# An antibody Fv against an Acinetobacter Fels-1 prophage-like protein

The target was a Fels-1 Prophage Protein-like family protein from Acinetobacter, or possibly one domain of it.

Target sequence: MLSSAVIAKTSSSVYSPAKGVICDKYICADKKGVSKKLTAKYLGTYKANKAFSQGDFDKSAFTLSNGVFCDTKTKLCHVDRYFENGHRSKIDRTTTDRLFKNK

Starting Fv: VH: QITLKESGPTLVKPTQTLTLTCTFSGFSMSDEGIYDSWIRQPPGKALEWLASIKGSDSTYNNPSLKSRLTVTKDTSKNQVVLTMTNMDPVDTATYYCARWNGRGIFPDEAGVWGQGTLVTVSS VL: DIQMTQSPSSLSTSVGDRVTITCRASQGVGSDFAWYQQKPGKAPKLLIYAAKTLQSGVASRFSGSGSGTDFTFTISSLQPEDVATYFCQQEMRKYLTFGQGTKLEIK

Backbone model:
């Protein structure tokens, strides 16, 4: 009981509530990108409305709360969204496989 | 809503080491994708980025000041500490800490600055 | 390093006027670009991020545009409370760099 509340407070995790779906504390996405429907389903309507009420934003290229950056055009996730020497950061294989490879 | 506050000495003599602490308060989830930065501004001049730390251990220092700067973070105390060696009168500035996650569309923990603390370096 | 060059360095104009400030990055930064307002003795205040997105609570008279290397910040109708210094910043890299600032005054 008490340890569950403490674990939830210390968890930063990006997690997968269903095959091909990735969520963090703010949004959920699938291989097509950030989804208001999925966000409402797994995080609740209040969070979905809050996240999507801020006007248009890029749903096809997005950064998760752990810093992992995903791009639906390349079908790759990277450890962060930043560039160094003109190159994207290292591929995050776990998130890439979970989001784009659906095995 | 998070707030940041810088603390430390306001007067330092040349050659001494400056230690500044940034303390976070308010609700904060994980630090995993969060960057905490030190930025200074000499009186009447532009902002200069000093260093950043991502999470608890990934640091990035301004190359022009690299050997003088150390940034550490204690997540259990909600503190980020800047150490800057061999202070000189030209280092007189207001020192800010700031927190950002780089996502841009989710306001929690993005773009928050402390009030700043003026550090004067003089004999 | 990505250097940020602002123009003009200072500007004096009248209440109600349109204000335009430009910033050039020494290499392309996509839309990873921000604008700040700073009043004397205060911390910088983020106005615009991702080149054109207004931060929550920022008045709609402020806007940003551009991508790549050339960025523009506009105040559609200058108000007395907009007297400040404005800074651009790139956020494509973890090594943050800022423009030298534009001091905006009322004539």

The site consisted mostly of loops, around Tyr26, Phe57 and Arg81, with a short strand at Thr63 and Leu64. Initially, heavy CDR3 lay against Tyr26 and Phe57, heavy CDR1 reached Ser65 and Asn66, and light CDR3 ran along Asp80 to Glu84.

Antibody residues are marked heavy or light, unmarked residues are the target's, and numbering is sequential along each chain. All structures and outcomes here are a model's predictions, plausible but never measured.

## The light-chain edge and heavy CDR3

The first variant, light Thr53Leu/Arg93Thr, was likely an improvement. Light Thr53 had lacked a stable partner, whereas leucine settled against Gly55. Light Arg93 gave up its salt bridge to Glu84, and the threonine only grazed Tyr82 and Phe83. The pose shifted, pairing heavy Asp108 with Lys25, so the gain may have come partly from reseating heavy CDR3. This became the current lead.

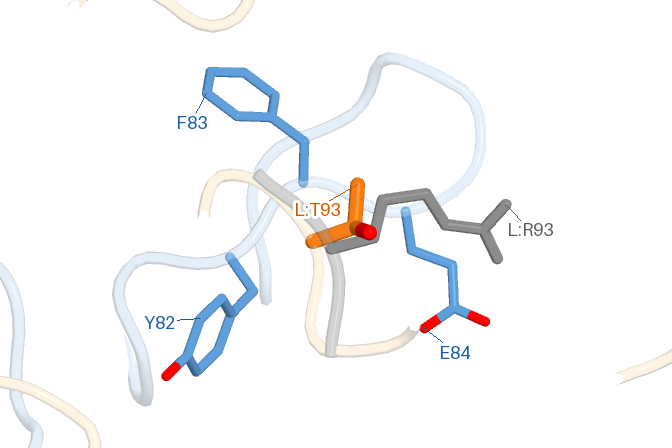
Light Arg93Thr beside Tyr82, Phe83 and Glu84, with the old side chain gray, the new one orange and target residues blue. Here and below, any dashes link polar atoms that lie close in one sampled model; the text counts only contacts that most of the models share.

The predicted outcome of heavy Asn101Ser/Gly102Asn/Arg103Tyr with light Met92Gly was a loss of binding. Heavy Arg103 had formed a salt bridge with Asp24 and a hydrogen bond to the Thr63 backbone; tyrosine offered only packing against Tyr26 and Ser65. Heavy Asn102 lost the glycine's backbone bond to Arg81, and light Gly92 kept its backbone bond to Phe83 but had no side chain to pack there.

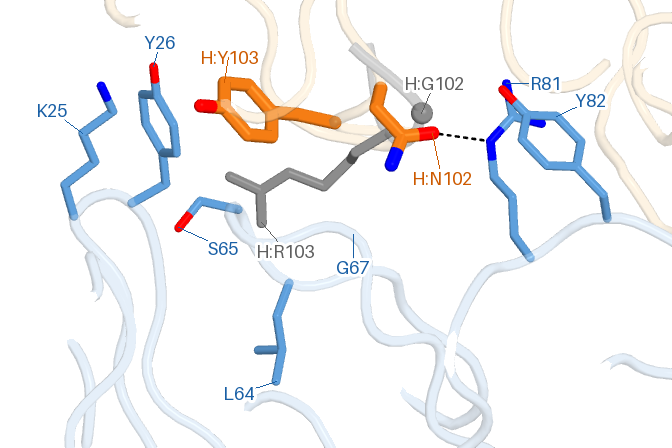
Heavy Gly102Asn/Arg103Tyr near Tyr26, Ser65, Arg81 and Tyr82.

The Fv bearing heavy Asp31Leu/Gly55Ala/Ile105Phe and light Glu91Asp was predicted to engage the target more tightly than the current lead, and replaced it. The edited residues hardly explained why. The shorter light Asp91 kept both the salt bridge and the backbone bond to Arg81, heavy positions 31 and 55 stayed out of steady contact, and heavy Phe105 lost the isoleucine's packing against Phe57. Elsewhere, light Leu53 reached Phe57 and heavy Glu32 gained a hydrogen bond to Ser13.

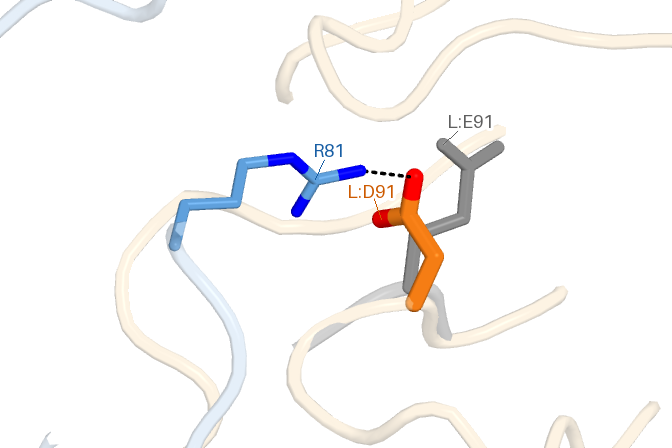
Light Glu91Asp beside Arg81.

Heavy Ser30Ile/Arg103Gly/Gly104Asn with light Asp91Leu seemed, as modelled, to hurt binding badly. Heavy Gly103 could not pair with Asp24, and light Leu91 kept the backbone bond to Arg81 but offered no countercharge. Heavy Asn104 made new hydrogen bonds to Thr63, while heavy Ile30 merely brushed Thr10. These additions apparently could not replace the salt bridges.

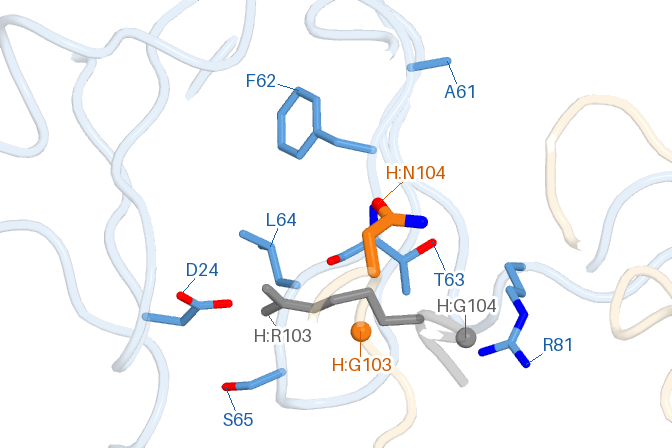
Heavy Arg103Gly/Gly104Asn near Asp24, Phe62, Thr63 and Arg81.

## Heavy CDR1 and the contacts around Ser65 and Tyr82

Heavy Glu32Tyr/Asn101Val with light Asp91Tyr/Tyr95Lys left the predicted hold on the target far looser. Heavy Tyr32 lost the glutamate's contacts with Ser13 and Asn66, light Tyr91 lay against Arg81 without balancing its charge, and light Lys95 dropped a hydrogen bond to Glu84. Heavy position 101 had little contact to lose. In the shifted pose, heavy Arg103 also released Asp24.

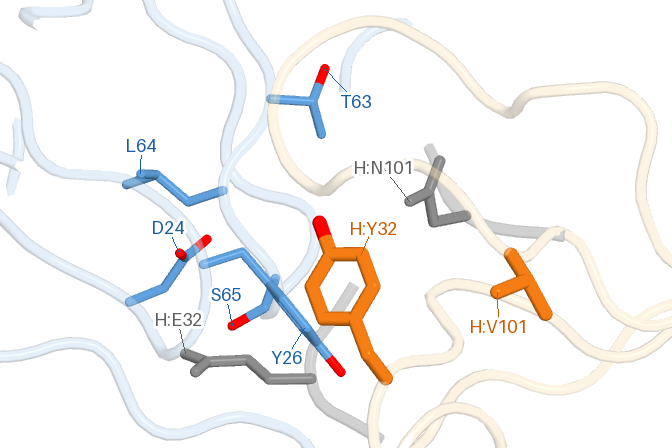
Heavy Glu32Tyr/Asn101Val near Tyr26 and Ser65, with the old binder superposed on the new pose.

Heavy Glu32Gly/Gly102Asp was likely a large setback. Heavy Asp102 kept the backbone bond to Arg81 and leaned on Tyr82, but formed no salt bridge. Heavy Gly32 could not reach Ser13, and heavy Arg103 lost its bonds to Asp24 and Thr63. An acid placed near an arginine does not necessarily pair with it.

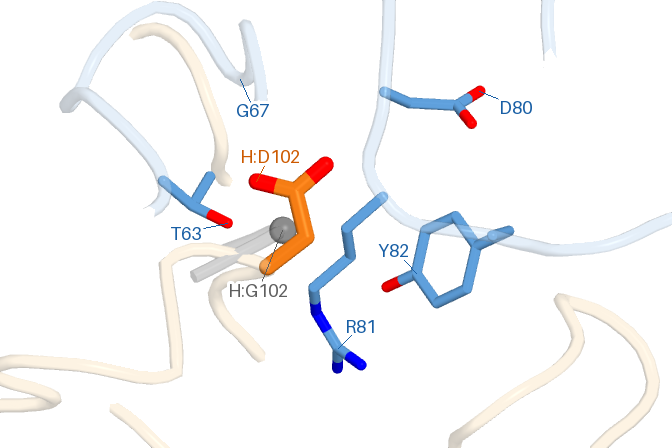
Heavy Gly102Asp near Thr63, Arg81 and Tyr82.

The computed outcome of heavy Glu32Gly/Arg103Ser/Asp108Glu with light Asp91Glu was a large loss of binding. Truncating heavy positions 32 and 103 removed the bonds to Ser13 and Asp24. Heavy Asp108 had held Lys25 and Tyr26, yet glutamate, just one methylene longer, held neither. The same lengthening at light position 91 preserved the Arg81 contacts.

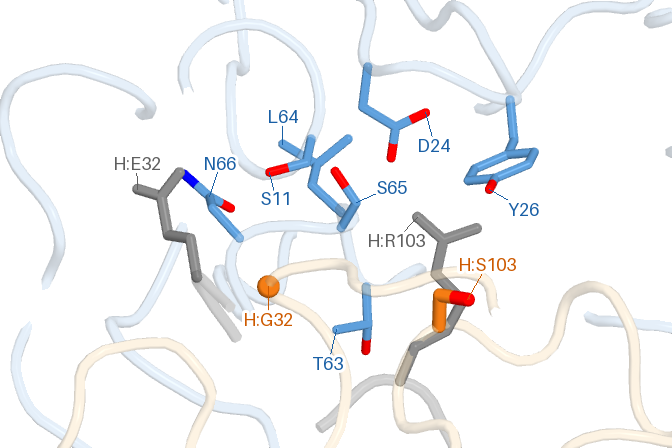
Heavy Glu32Gly/Arg103Ser near Asp24, Thr63, Ser65 and Asn66.

With heavy Ser30Glu/Tyr35Asn, the Fv was expected to engage far less tightly than the current lead. Heavy position 30 made no lasting contact either way, but the small asparagine lost heavy Tyr35's packing against Tyr82. The pose moved and heavy Glu32 left Ser13 and Asn66, suggesting that the ring had helped seat this lead.

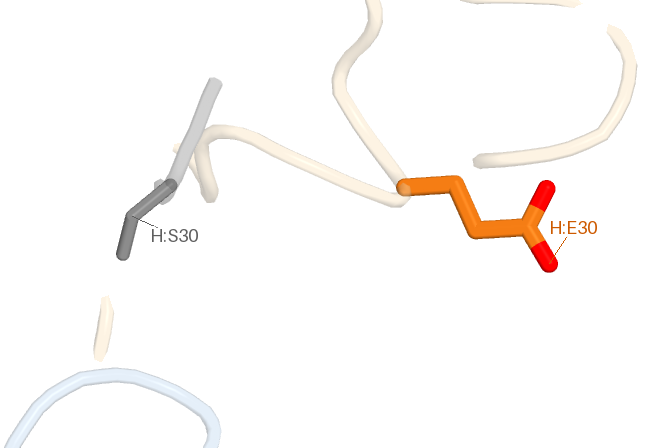
Heavy Ser30Glu, with the old binder superposed on the new pose and no target residue near enough to draw.

Heavy Glu32Ser with light Tyr95Asn seemed to hurt binding in the model. Both replacements were polar but presumably too short, since the hydrogen bonds to Ser13 and Glu84 disappeared. Heavy Arg103 also abandoned Asp24 and Thr63 and came to lie against Arg81.

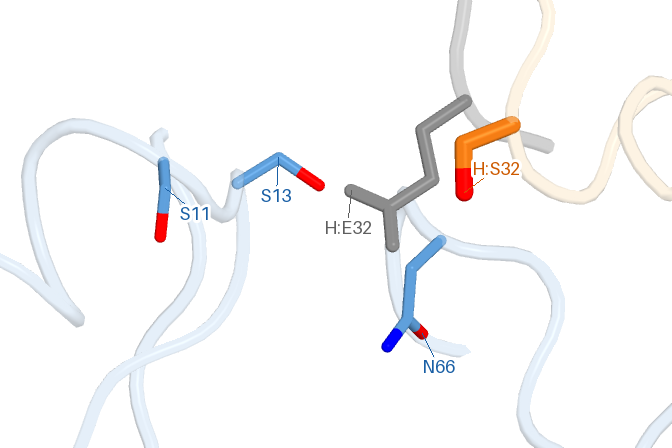
Heavy Glu32Ser beside Ser11, Ser13 and Asn66.

Heavy Tyr35Lys/Arg103Ser with light Leu53Tyr/Lys94Ile left the modelled grip much looser. Heavy Lys35 and light Ile94 still contacted Tyr82, and the latter added a backbone bond to Phe83. However, the salt bridges from heavy Arg103 to Asp24 and light Lys94 to Asp80 were gone, although heavy Lys54 took over Asp80. Light Tyr53 only skimmed the loop where leucine had fitted against Gly55 through Phe57.

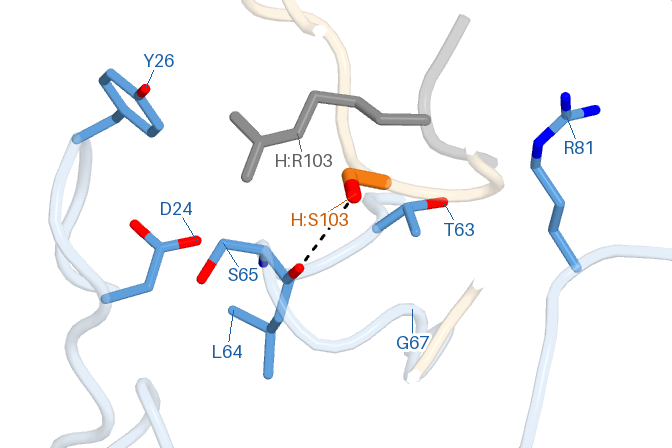
Heavy Arg103Ser near Asp24, Thr63 and Ser65.

Heavy Glu32Gly/Gly102Asp/Arg103Thr with light Lys94Arg was likely a major setback. Much of it looked attractive: heavy Asp102 paired with Arg81, light Arg94 bridged Asp80 and Glu84, and heavy Gly32 made a backbone bond to Ser65. Losing the bonds to Ser13, Asp24 and the Thr63 backbone may have outweighed these, though the contacts did not readily explain so large a drop.

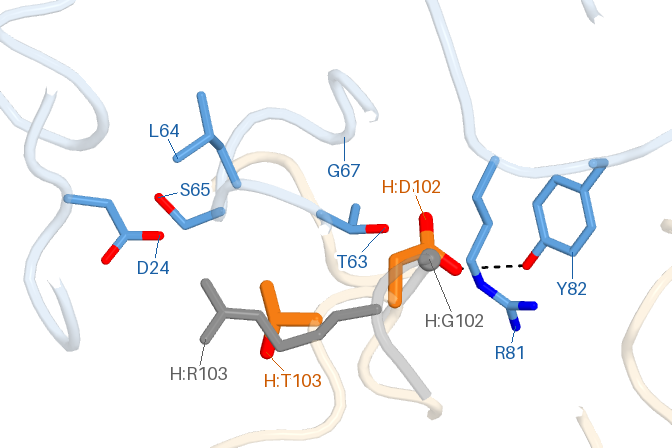
Heavy Gly102Asp/Arg103Thr near Asp24, Ser65, Arg81 and Tyr82.

The predicted result of heavy Glu32Tyr with light Asp91Glu was a severe loss of binding. The Fv could not be placed reliably, so no new contacts could be read. Because light Glu91 had paired with Arg81 in earlier designs, suspicion fell more on the bulky tyrosine displacing Ser13's partner, though neither edit was tested alone.

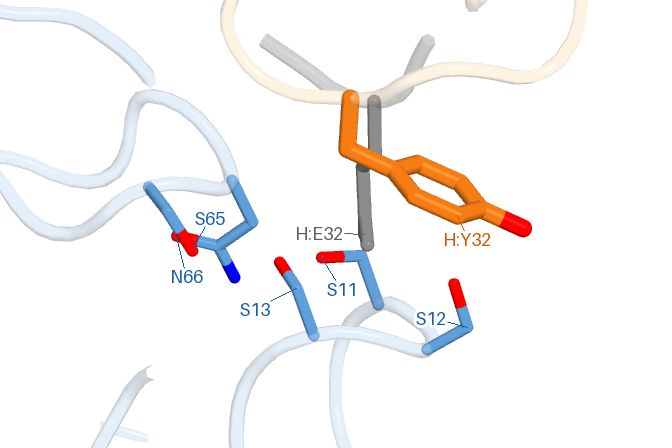
Heavy Glu32Tyr near Ser13, Ser65 and Asn66.

## Phe83 and the surface under heavy CDR3

The variant bearing heavy Met29Phe and light Met92Ala was computed to engage less tightly than the current lead. Heavy Phe29 found Lys50, where methionine had had no regular partner, and light Ala92 retained both the backbone bond and the packing with Phe83. The cost probably lay in the altered pose, which separated heavy Tyr35 from Tyr82, light Leu53 from Gly55 and light Lys94 from Asp80.

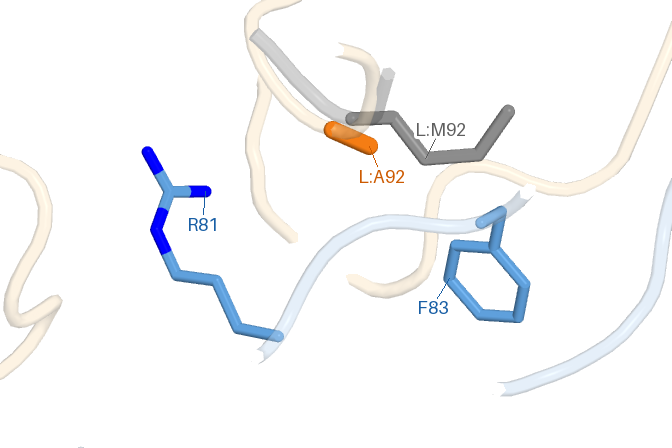
Light Met92Ala beside Arg81 and Phe83.

Heavy Gly102Asp/Arg103Thr/Gly104Ile with light Met92Ala seemed to help predicted binding, and became the current lead. Heavy Asp102 exchanged a backbone bond to Arg81 for a salt bridge, while heavy Thr103 surrendered Asp24 but kept the bond to the Thr63 backbone. Heavy Gly104 had only grazed Arg81; isoleucine rested against Phe57 and bonded through its backbone to Gln54. In the new pose, heavy Phe105 sat among Tyr26, Ile27, Val34, Ala51 and Phe57.

The other three edits had all appeared in losing variants, making heavy Ile104 a tempting explanation. Retaining heavy Glu32, or the combination itself, could equally have mattered.

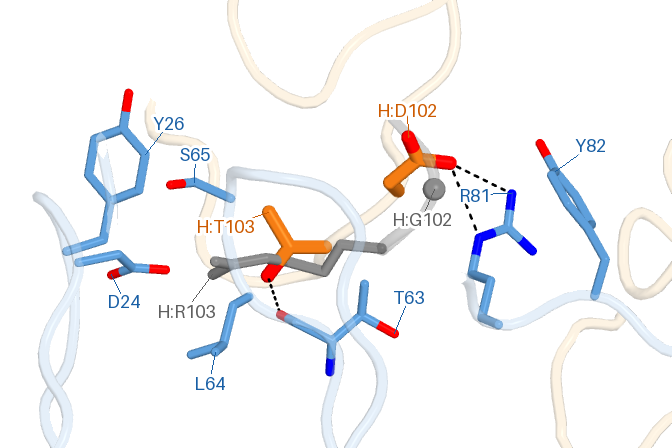
Heavy Gly102Asp/Arg103Thr near Asp24, Thr63, Arg81 and Tyr82.

Heavy Tyr35Gln/Phe106Ala left the expected hold about as it was, and was not carried forward. Heavy Tyr35 was by now hydrogen bonding to Arg81, and glutamine bonded to Tyr82 instead. Heavy Ala106 still touched Tyr26, as the phenylalanine had, and heavy Thr103 added packing there. Neither ring appeared essential in this pose.

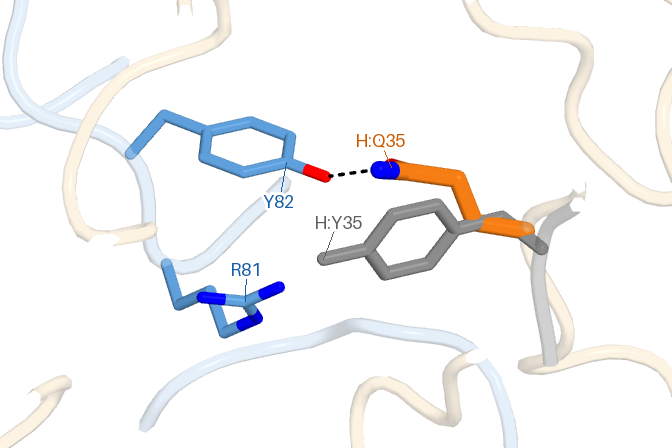
Heavy Tyr35Gln beside Arg81 and Tyr82.

Heavy Asp102Gln/Phe105Leu with light Lys52Tyr/Lys94Ser was likely a substantial setback. Neutral heavy Gln102 lost the salt bridge to Arg81, and light Tyr52 lost the one to Asp56 despite bonding to that loop's backbone. Heavy Leu105 reached only Ile27 and Phe57 of the patch the ring had covered, while light Ser94 kept contact with Tyr82. Lost charge pairs and poorer hydrophobic coverage probably both contributed.

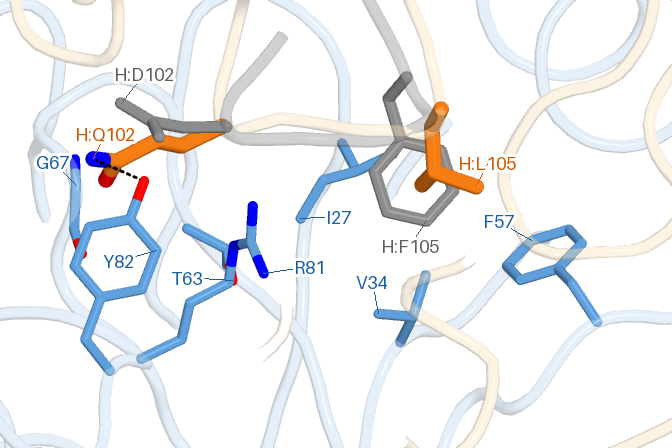
Heavy Asp102Gln/Phe105Leu near Ile27, Val34, Phe57 and Arg81.

## The whole interface

The best design came from the fourteenth variant and was predicted to bind far better than the start, with a confidently modelled interface. It carried heavy Asp31Leu/Gly55Ala/Gly102Asp/Arg103Thr/Gly104Ile/Ile105Phe and light Thr53Leu/Glu91Asp/Met92Ala/Arg93Thr.

Final Fv: VH: QITLKESGPTLVKPTQTLTLTCTFSGFSMSLEGIYDSWIRQPPGKALEWLASIKASDSTYNNPSLKSRLTVTKDTSKNQVVLTMTNMDPVDTATYYCARWNDTIFFPDEAGVWGQGTLVTVSS VL: DIQMTQSPSSLSTSVGDRVTITCRASQGVGSDFAWYQQKPGKAPKLLIYAAKLLQSGVASRFSGSGSGTDFTFTISSLQPEDVATYFCQQDATKYLTFGQGTKLEIK

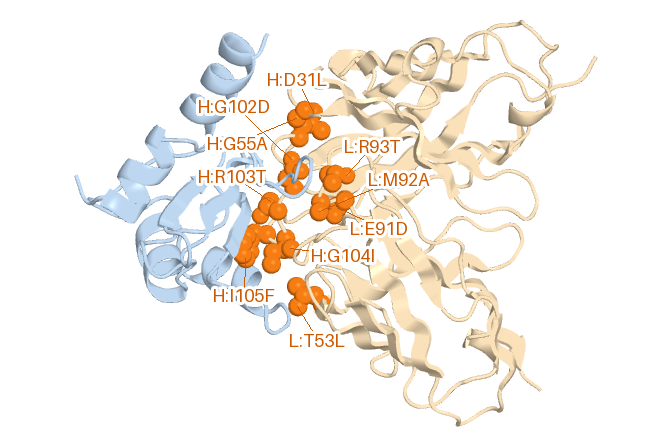
The final complex, with the target pale blue, the binder pale orange and side chains changed from the start as orange spheres.

Since edits always came in groups, preferences at single positions remained inferences. The predictions favored acids around Arg81, supplied by light Asp32, light Asp91 and heavy Asp102. They favored hydrophobic side chains around Phe57, with aliphatic residues at light 53 and heavy 104 and an aromatic ring at heavy 105 extending to Tyr26 and Ile27. Polar anchors completed the fit: heavy Glu32 at Ser13, a hydrogen-bond donor at heavy 103 for the Thr63 backbone, and light Lys52 at Asp56. At light 92, alanine sufficed to keep the backbone bond and packing with Phe83.

The predictions went against every variant that replaced heavy Glu32 or removed the acid at light 91, and against those whose heavy 103 side chain no longer bonded to Thr63. New contacts elsewhere did not make up for losing those anchors.